The target is a phage tail tube protein from Pseudomonas.

Target sequence: MGAEKEEQGNAAISGAKDHGPGVGGIRTTITKGDIVRRINFGEIDYLSWTPRNFLLNASNPVTGGKANIEFESNLDLIENTEYVIGSGLDLVEAYCEIEEFMGFPYSTSGKITFTTLTKVEGVVNVAGKFDFDIINAQDPAEIIHVNCPGFVVSSKV

Starting minibinder sequence: MRLEEFSENLVRIVVPVGGREYYVFVILDPKLGFTPRWVYMPVAHKLAVLYAAADEAVRRQIEKLLEALREMAERTDEPEALLAVFRRVLQQ

Here is the predicted structure of the unmutated complex.
């Protein structure tokens, strides 16, 4: 009885419950030129891990949706494996929006590692680290660096 | 191509590509401050990746969905109105 079996069972029986809110935070350093901002995405809005599908979406409690970060993947994610962030079928897609960076389209590129990725009795536990860039399509010379050396989040019971 | 609804605030598009199903989450949560335009643009970006790899039948479905979403996003400021578009296009 492995984690994959529990994950598939949860997806088949109660997919809605595996995508609900969580607890924790994603303390992130965002750099744009000489400006450095430190934001804690402490409202874990959606956390879901099912076979070949992962969603983590978090926002800053003070600003709400005006500061939001998201990771989505169609991979079978494995602990302690480095994944490429980018636009593609077998990549991790990342999204980060802060009020002063509102342009579309954009591109992201970088890396994410999940140092903990487990599901026990329906509770998803994720820890990881990431480093990626956001390139503003309206001004490609404007590059925003997004770094988190370690985060820990879990789905609510 | 089909729609899976988890709540009024979260749906998932299921896209068959190359014998495999790919998932695109769509967050419609008004607490996150997204307007219909801000919902449409990320969805279009994510589907464009799948569009490039999809067969003709799935490509036509993606085109139909994106056209309907763009039209609705131009008519209203209410992101929940896009849910009706997803239902109309994907659950027929």
């Amino acid at each position: 009885m492995g984690a994959e079996k529990e994950e598939q069972g949860n997806a088949a029986i109660s997919g809605a419950k595996d995508h609900g809110p969580g607890v924790g935070g994603i303390r992130t350093t965002i750099t744009k030129g000489d400006i450095v901002r430190r934001i804690n995405f402490g409202e874990i809005d959606y956390l879901s891990w099912t076979p070949r599908n992962f969603l983590l979406n978090a926002s800053n409690p003070v600003t709400g949706g005006k500061a939001n970060i998201e990771f989505e993947s169609n991979l079978d994610l494995i602990e302690n494996t480095e994944y490429v962030i980018g636009s593609g079928l077998d990549l991790v897609e990342a999204y980060c929006e802060i009020e002063e960076f509102m342009g579309f389209p954009y591109s992201t590129s970088g890396k994410i590692t999940f140092t903990t990725l487990t599901k026990v009795e329906g509770v998803v536990n994720v820890a990881g680290k990431f480093d990626f860039d956001i390139i503003n399509a309206q001004d490609p010379a404007e590059i925003i660096h997004v770094n988190c050396p370690g985060f820990v989040v879990s789905s609510k019971v | 191509m089909r729609l899976e609804e988890f709540s009024e605030n979260l749906v998932r598009i299921v896209v068959p590509v190359g014998g495999r199903e790919y998932y695109v989450f769509v967050i419609l949560d008004p607490k996150l401050g997204f307007t219909p335009r801000w919902v449409y643009m990320p969805v279009a970006h994510k589907l464009a990746v799948l569009y490039a790899a999809a067969d003709e039948a799935v490509r036509r479905q993606i085109e139909k969905l994106l056209e309907a979403l763009r039209e609705m996003a131009e008519r209203t400021d209410e992101p929940e109105a896009l849910l009706a578009v997803f239902r109309r296009v994907l659950q027929q």

All structures and binding effects here are model predictions, so experiments could show something different.

## Variant 1: Gln91

For this binder, glutamine 91 to glycine is predicted to be binding-neutral. Neither residue, in the third helix, makes lasting contact with the target. Binder Trp38 and Pro42 lose touch with target Phe104 at no evident cost. The starting sequence remains the working design.

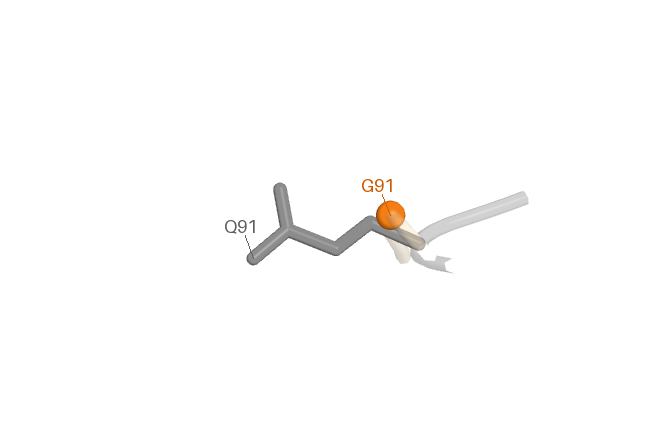
Glutamine 91 to glycine, with no target residue near enough to draw; close-ups show old side chains in gray, new ones in orange and target residues in blue. The close-ups each come from a single predicted structure, whose polar contacts are dashed; the text goes by what most predictions agree on, which may be fewer bonds.

## Variant 2: Ile27

Under isoleucine 27 to arginine, predicted affinity holds steady. On the binder's third strand, arginine keeps isoleucine's contacts with target Tyr46 and Asn57, adding a hydrogen bond to Asn68 and a salt bridge to Glu70. The cost of taking charged groups out of water may offset these gains. Isoleucine stays.

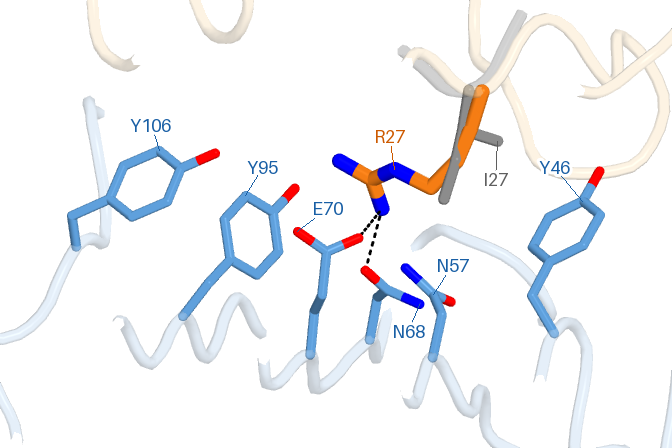
Isoleucine 27 to arginine, with target Tyr46, Asn57, Asn68 and Glu70.

## Variant 3: Val49

The likely effect of valine 49 to proline is that binding gets much weaker. Valine, in the first helix, rests against the target loop of Ser87, Gly88 and Leu89. The variant cannot be placed reliably on the target, so its contacts are unknown. Proline lacks a backbone amide hydrogen and probably disrupts the helix. Valine stays.

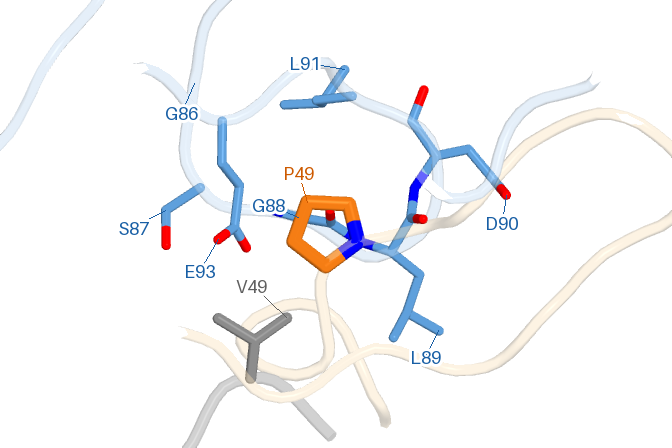
Valine 49 to proline, overlaid on the earlier design's pose, beside target Ser87, Gly88 and Leu89.

## Variant 4: Arg12

The arginine 12 to phenylalanine variant falls far below the working design in predicted binding. Arginine, on the second strand, hydrogen-bonds to target Asn53, whereas phenylalanine finds no stable partner. The binder settles differently, and its Phe25 loses a backbone hydrogen bond to target Glu72. The polar link may help align the strands, and arginine is retained.

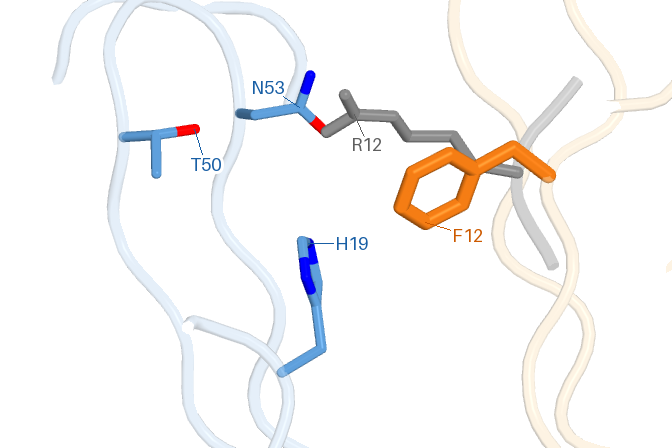
Arginine 12 to phenylalanine, with target His19, Thr50 and Asn53.

## Variant 5: Arg20

Arginine 20 to asparagine is binding-neutral in the model. This third-strand arginine forms a salt bridge with target Asp90 and a hydrogen bond to the Asn74 backbone, but sits near the positive Arg52. Asparagine only grazes Arg52, so losing attraction and repulsion together may even out. The working design is unchanged.

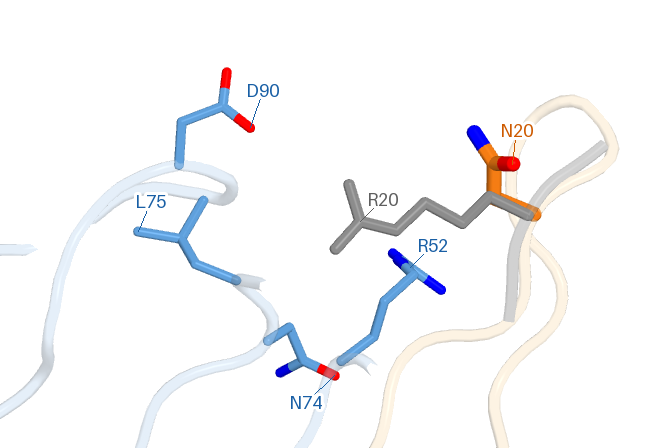
Arginine 20 to asparagine, with target Arg52, Asn74 and Asp90.

## Variant 6: Ile27

With isoleucine 27 changed to methionine, computed affinity goes down. Methionine still meets target Tyr46 and Asn57 and also reaches Leu55, so its own contacts do not explain the drop. Elsewhere, binder Leu10 parts from target His19, and binder His45 loses its hydrogen bond to target Ser87. Isoleucine is kept.

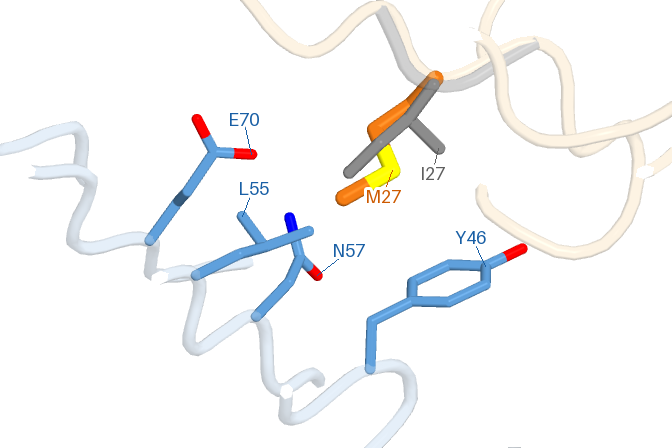
Isoleucine 27 to methionine, with target Tyr46, Leu55 and Asn57.

## Variant 7: Arg12

Mutating arginine 12 to isoleucine is expected to weaken binding. Isoleucine leans against target His19 but cannot hydrogen-bond to Asn53, and binder Phe25 also loses contact with Asn53. As with phenylalanine, a nonpolar side chain seems a poor substitute for that bond. Arginine stays.

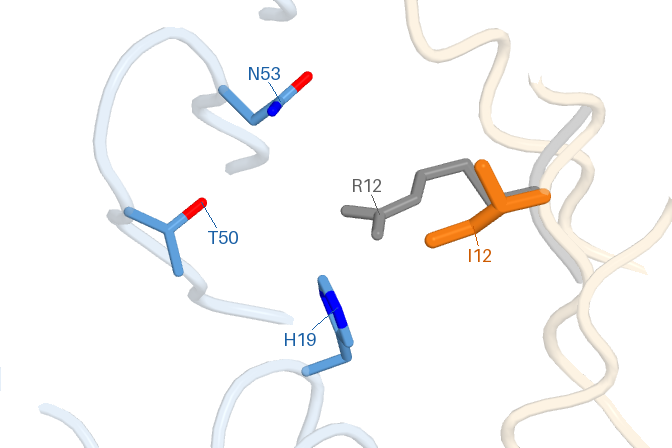
Arginine 12 to isoleucine, with target His19, Thr50 and Asn53.

## Variant 8: Tyr23

The tyrosine 23 to isoleucine variant underperforms the working design in modelled binding. This third-strand position keeps its contact with target Asn53 and its backbone hydrogen bond to Asn74, but no longer lies against Asn74. Binder Arg12 also loses its bond to Asn53, suggesting that the ring supports the neighboring polar link. Tyrosine is retained.

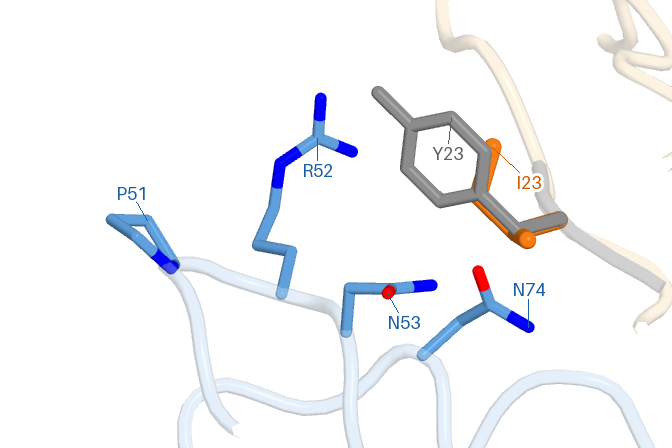
Tyrosine 23 to isoleucine, with target Asn53 and Asn74.

## Variant 9: Phe25

For this binder, phenylalanine 25 to tryptophan is predicted to help binding. Phenylalanine, on the third strand, lies against target Asn53, Leu55 and Glu72. Tryptophan preserves the Leu55 and Glu72 contacts, including the backbone hydrogen bond to Glu72, while reaching His19 and hydrogen-bonding to Asn53. A larger ring with an NH donor appears to suit this partly polar patch. The variant becomes the working design.

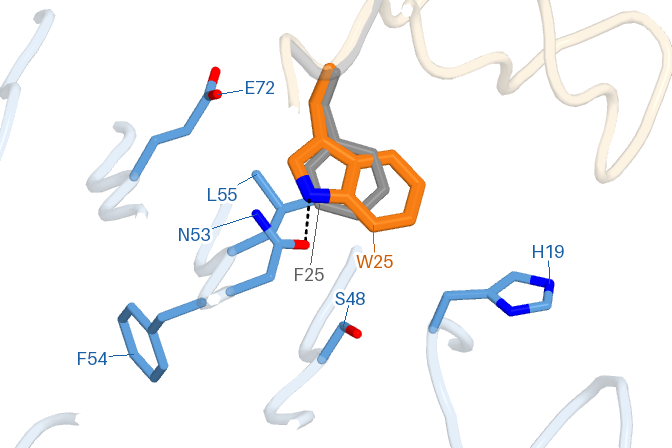
Phenylalanine 25 to tryptophan, with target His19, Asn53, Leu55 and Glu72.

## Variant 10: Pro42

Under proline 42 to lysine, predicted affinity goes up. In the working design, this first-helix proline touches target Tyr95. Lysine instead forms a salt bridge with Glu70, on an acidic stretch that binder Lys46 already engages. The charge match probably helps, and removing proline may also steady the helix. Lys42 joins Trp25 in the working design.

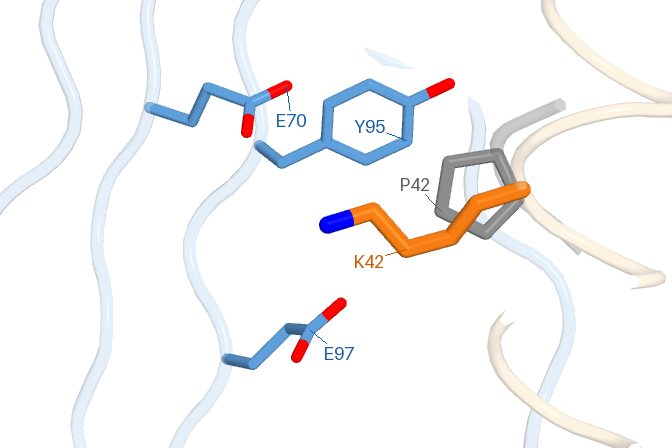
Proline 42 to lysine, with target Glu70, Tyr95 and Glu97.

## Variant 11: Asn9

The likely effect of asparagine 9 to methionine is that binding gets neither stronger nor weaker. Either residue in this binder loop only brushes target Tyr46, apparently too lightly for its chemistry to matter. Asparagine stays.

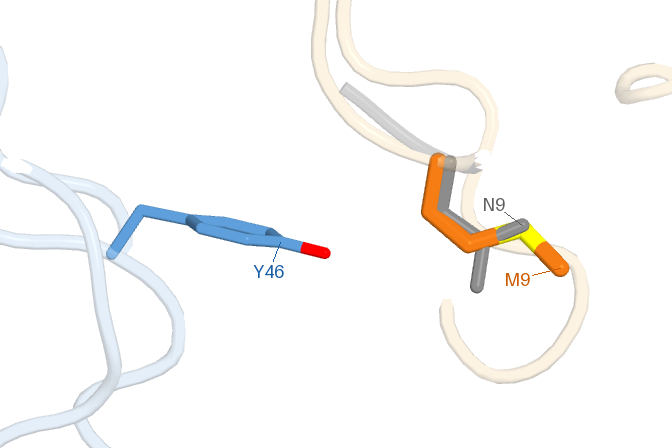
Asparagine 9 to methionine, with target Tyr46.

## Variant 12: Ile27

The isoleucine 27 to glutamine variant trails the working design in predicted binding. Glutamine keeps the target Tyr46 contact and hydrogen-bonds to Glu70, but leaves Asn57, while binder Asp29 loses its bond to Tyr46. Isoleucine's compact, branched shape may fit best here, with only arginine's added salt bridge and other contacts making up for its loss. Isoleucine remains.

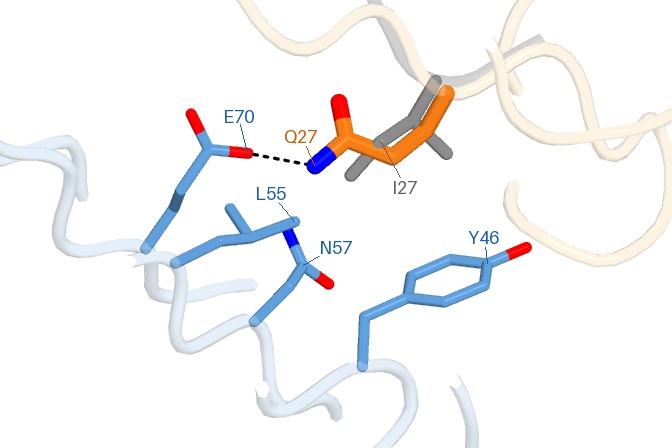
Isoleucine 27 to glutamine, with target Tyr46, Asn57 and Glu70.

## Variant 13: Ile13

Isoleucine 13 to valine is computed to be binding-neutral. Neither side chain at this second-strand position engages the target, and both suit a strand. Binder His45 and Lys46 lose contact with target Tyr95 without apparent penalty. The mutation is not carried forward.

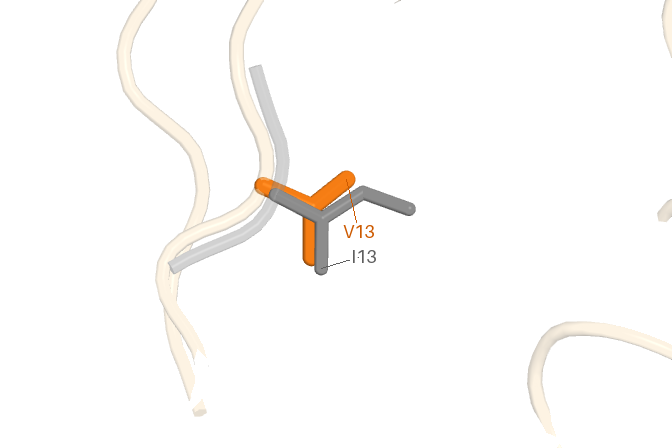
Isoleucine 13 to valine, with no target residue near enough to draw.

## Variant 14: Phe34

With phenylalanine 34 changed to tyrosine, modelled affinity holds steady. The ring, in a binder loop, stays against target Asn68, and tyrosine adds hydrogen bonds to Asn57 and Asn68. These may simply replace bonds to water, or be offset as binder His45 loses its bond to target Ser87. Phenylalanine stays.

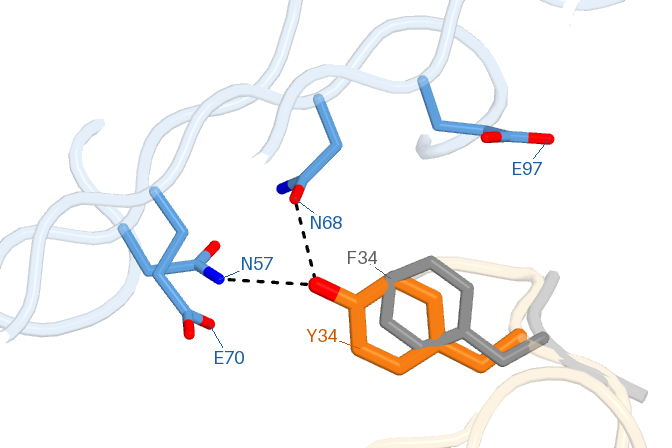
Phenylalanine 34 to tyrosine, with target Asn57 and Asn68.

## Variant 15: Leu50

Mutating leucine 50 to alanine is expected to leave binding about as strong. Leucine, in the first helix, rests against target Leu89, which alanine hardly reaches. That hydrophobic contact seems dispensable, perhaps because binder Tyr22 and Val49 also cover Leu89. The working design keeps leucine.

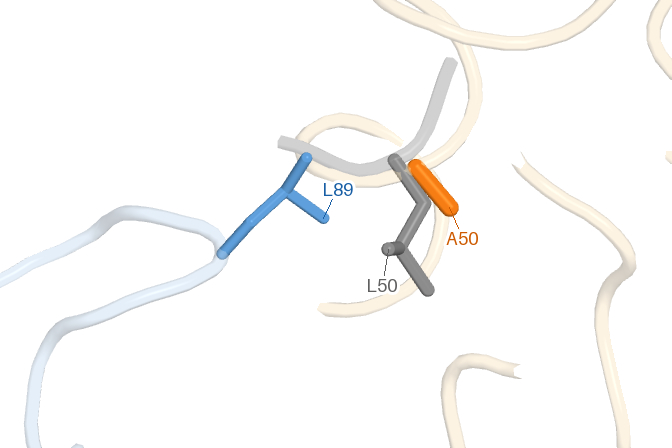
Leucine 50 to alanine, with target Leu89.

## Variant 16: Arg12

The arginine 12 to aspartate variant parallels the working design in predicted binding. Despite its shorter reach and opposite charge, aspartate also hydrogen-bonds to target Asn53, whose amide can both donate and accept. Alongside the phenylalanine and isoleucine results, this suggests that the bond matters more than the charge. Arginine is retained.

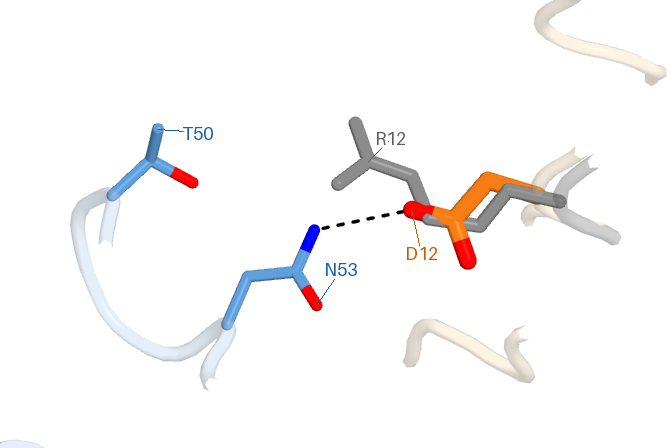
Arginine 12 to aspartate, with target Thr50 and Asn53.

## Variant 17: Leu32

For this binder, leucine 32 to tyrosine is predicted to be binding-neutral. Leucine, in a loop, touches target Asp45. Tyrosine hydrogen-bonds to Asp45 and Asn57 and lies against Gly65 and Asn68, while binder Lys31 gains a backbone bond to target Gly65. The contacts do not explain why this brings no benefit. Leucine stays.

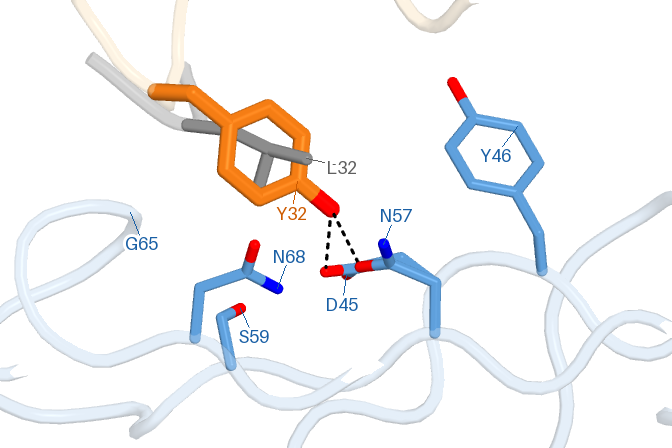
Leucine 32 to tyrosine, with target Asp45, Asn57, Gly65 and Asn68.

## Variant 18: Lys31

Under lysine 31 to glutamate, computed affinity holds steady. The binder loop gives up its salt bridge to target Glu43, and glutamate merely skims Gly64. Tolerance of a charge reversal suggests that this bridge contributes little. Lysine is kept.

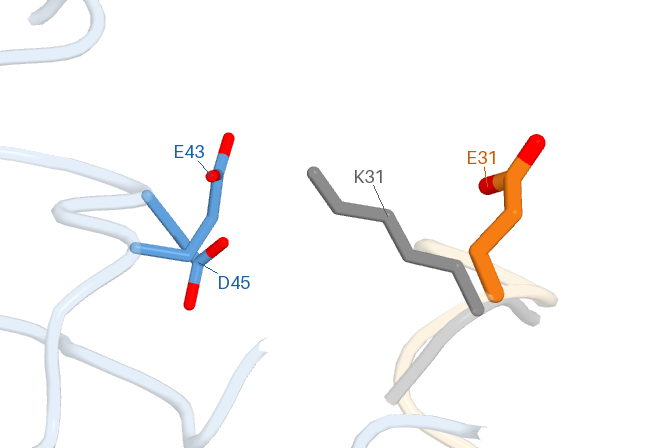
Lysine 31 to glutamate, with target Glu43 and Asp45.

## The final design

The best design combines phenylalanine 25 to tryptophan with proline 42 to lysine. Its predicted binding is far better than that of the starting design, and its interface is modelled with confidence.

Final sequence: MRLEEFSENLVRIVVPVGGREYYVWVILDPKLGFTPRWVYMKVAHKLAVLYAAADEAVRRQIEKLLEALREMAERTDEPEALLAVFRRVLQQ

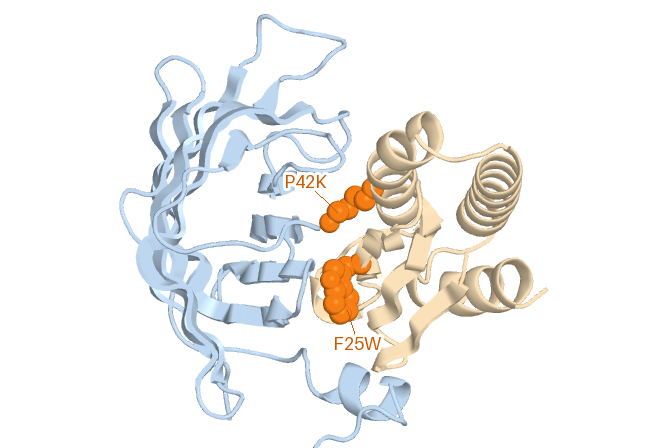
The final complex, with the target in pale blue, the binder in pale orange and side chains that differ from the start as orange spheres.

The predictions favor a binder whose third strand forms backbone hydrogen bonds to target Asn74 and Glu72, through positions 23 and 25. Around target Asn53, they favor tyrosine at 23, tryptophan at 25 and a hydrogen-bonding side chain of either charge at 12. Against target Tyr46 and Asn57, position 27 does well with isoleucine or arginine.

On the binder's first helix, the predictions favor positive charge facing target Glu70 and Glu72, supplied by Lys42 and the existing Lys46, which is not itself tested. Val49 covers the target's Ser87 to Leu89 loop, where an intact helix appears important.

The substitutions to avoid, on these predictions, are proline at 49, nonpolar residues at 12, isoleucine at 23, and methionine or glutamine at 27. Binder positions 9, 13, 20, 31, 32, 34, 50 and 91 tolerate the mutations tried, and the extra hydrogen bonds from loop positions 32 and 34 bring no predicted gain.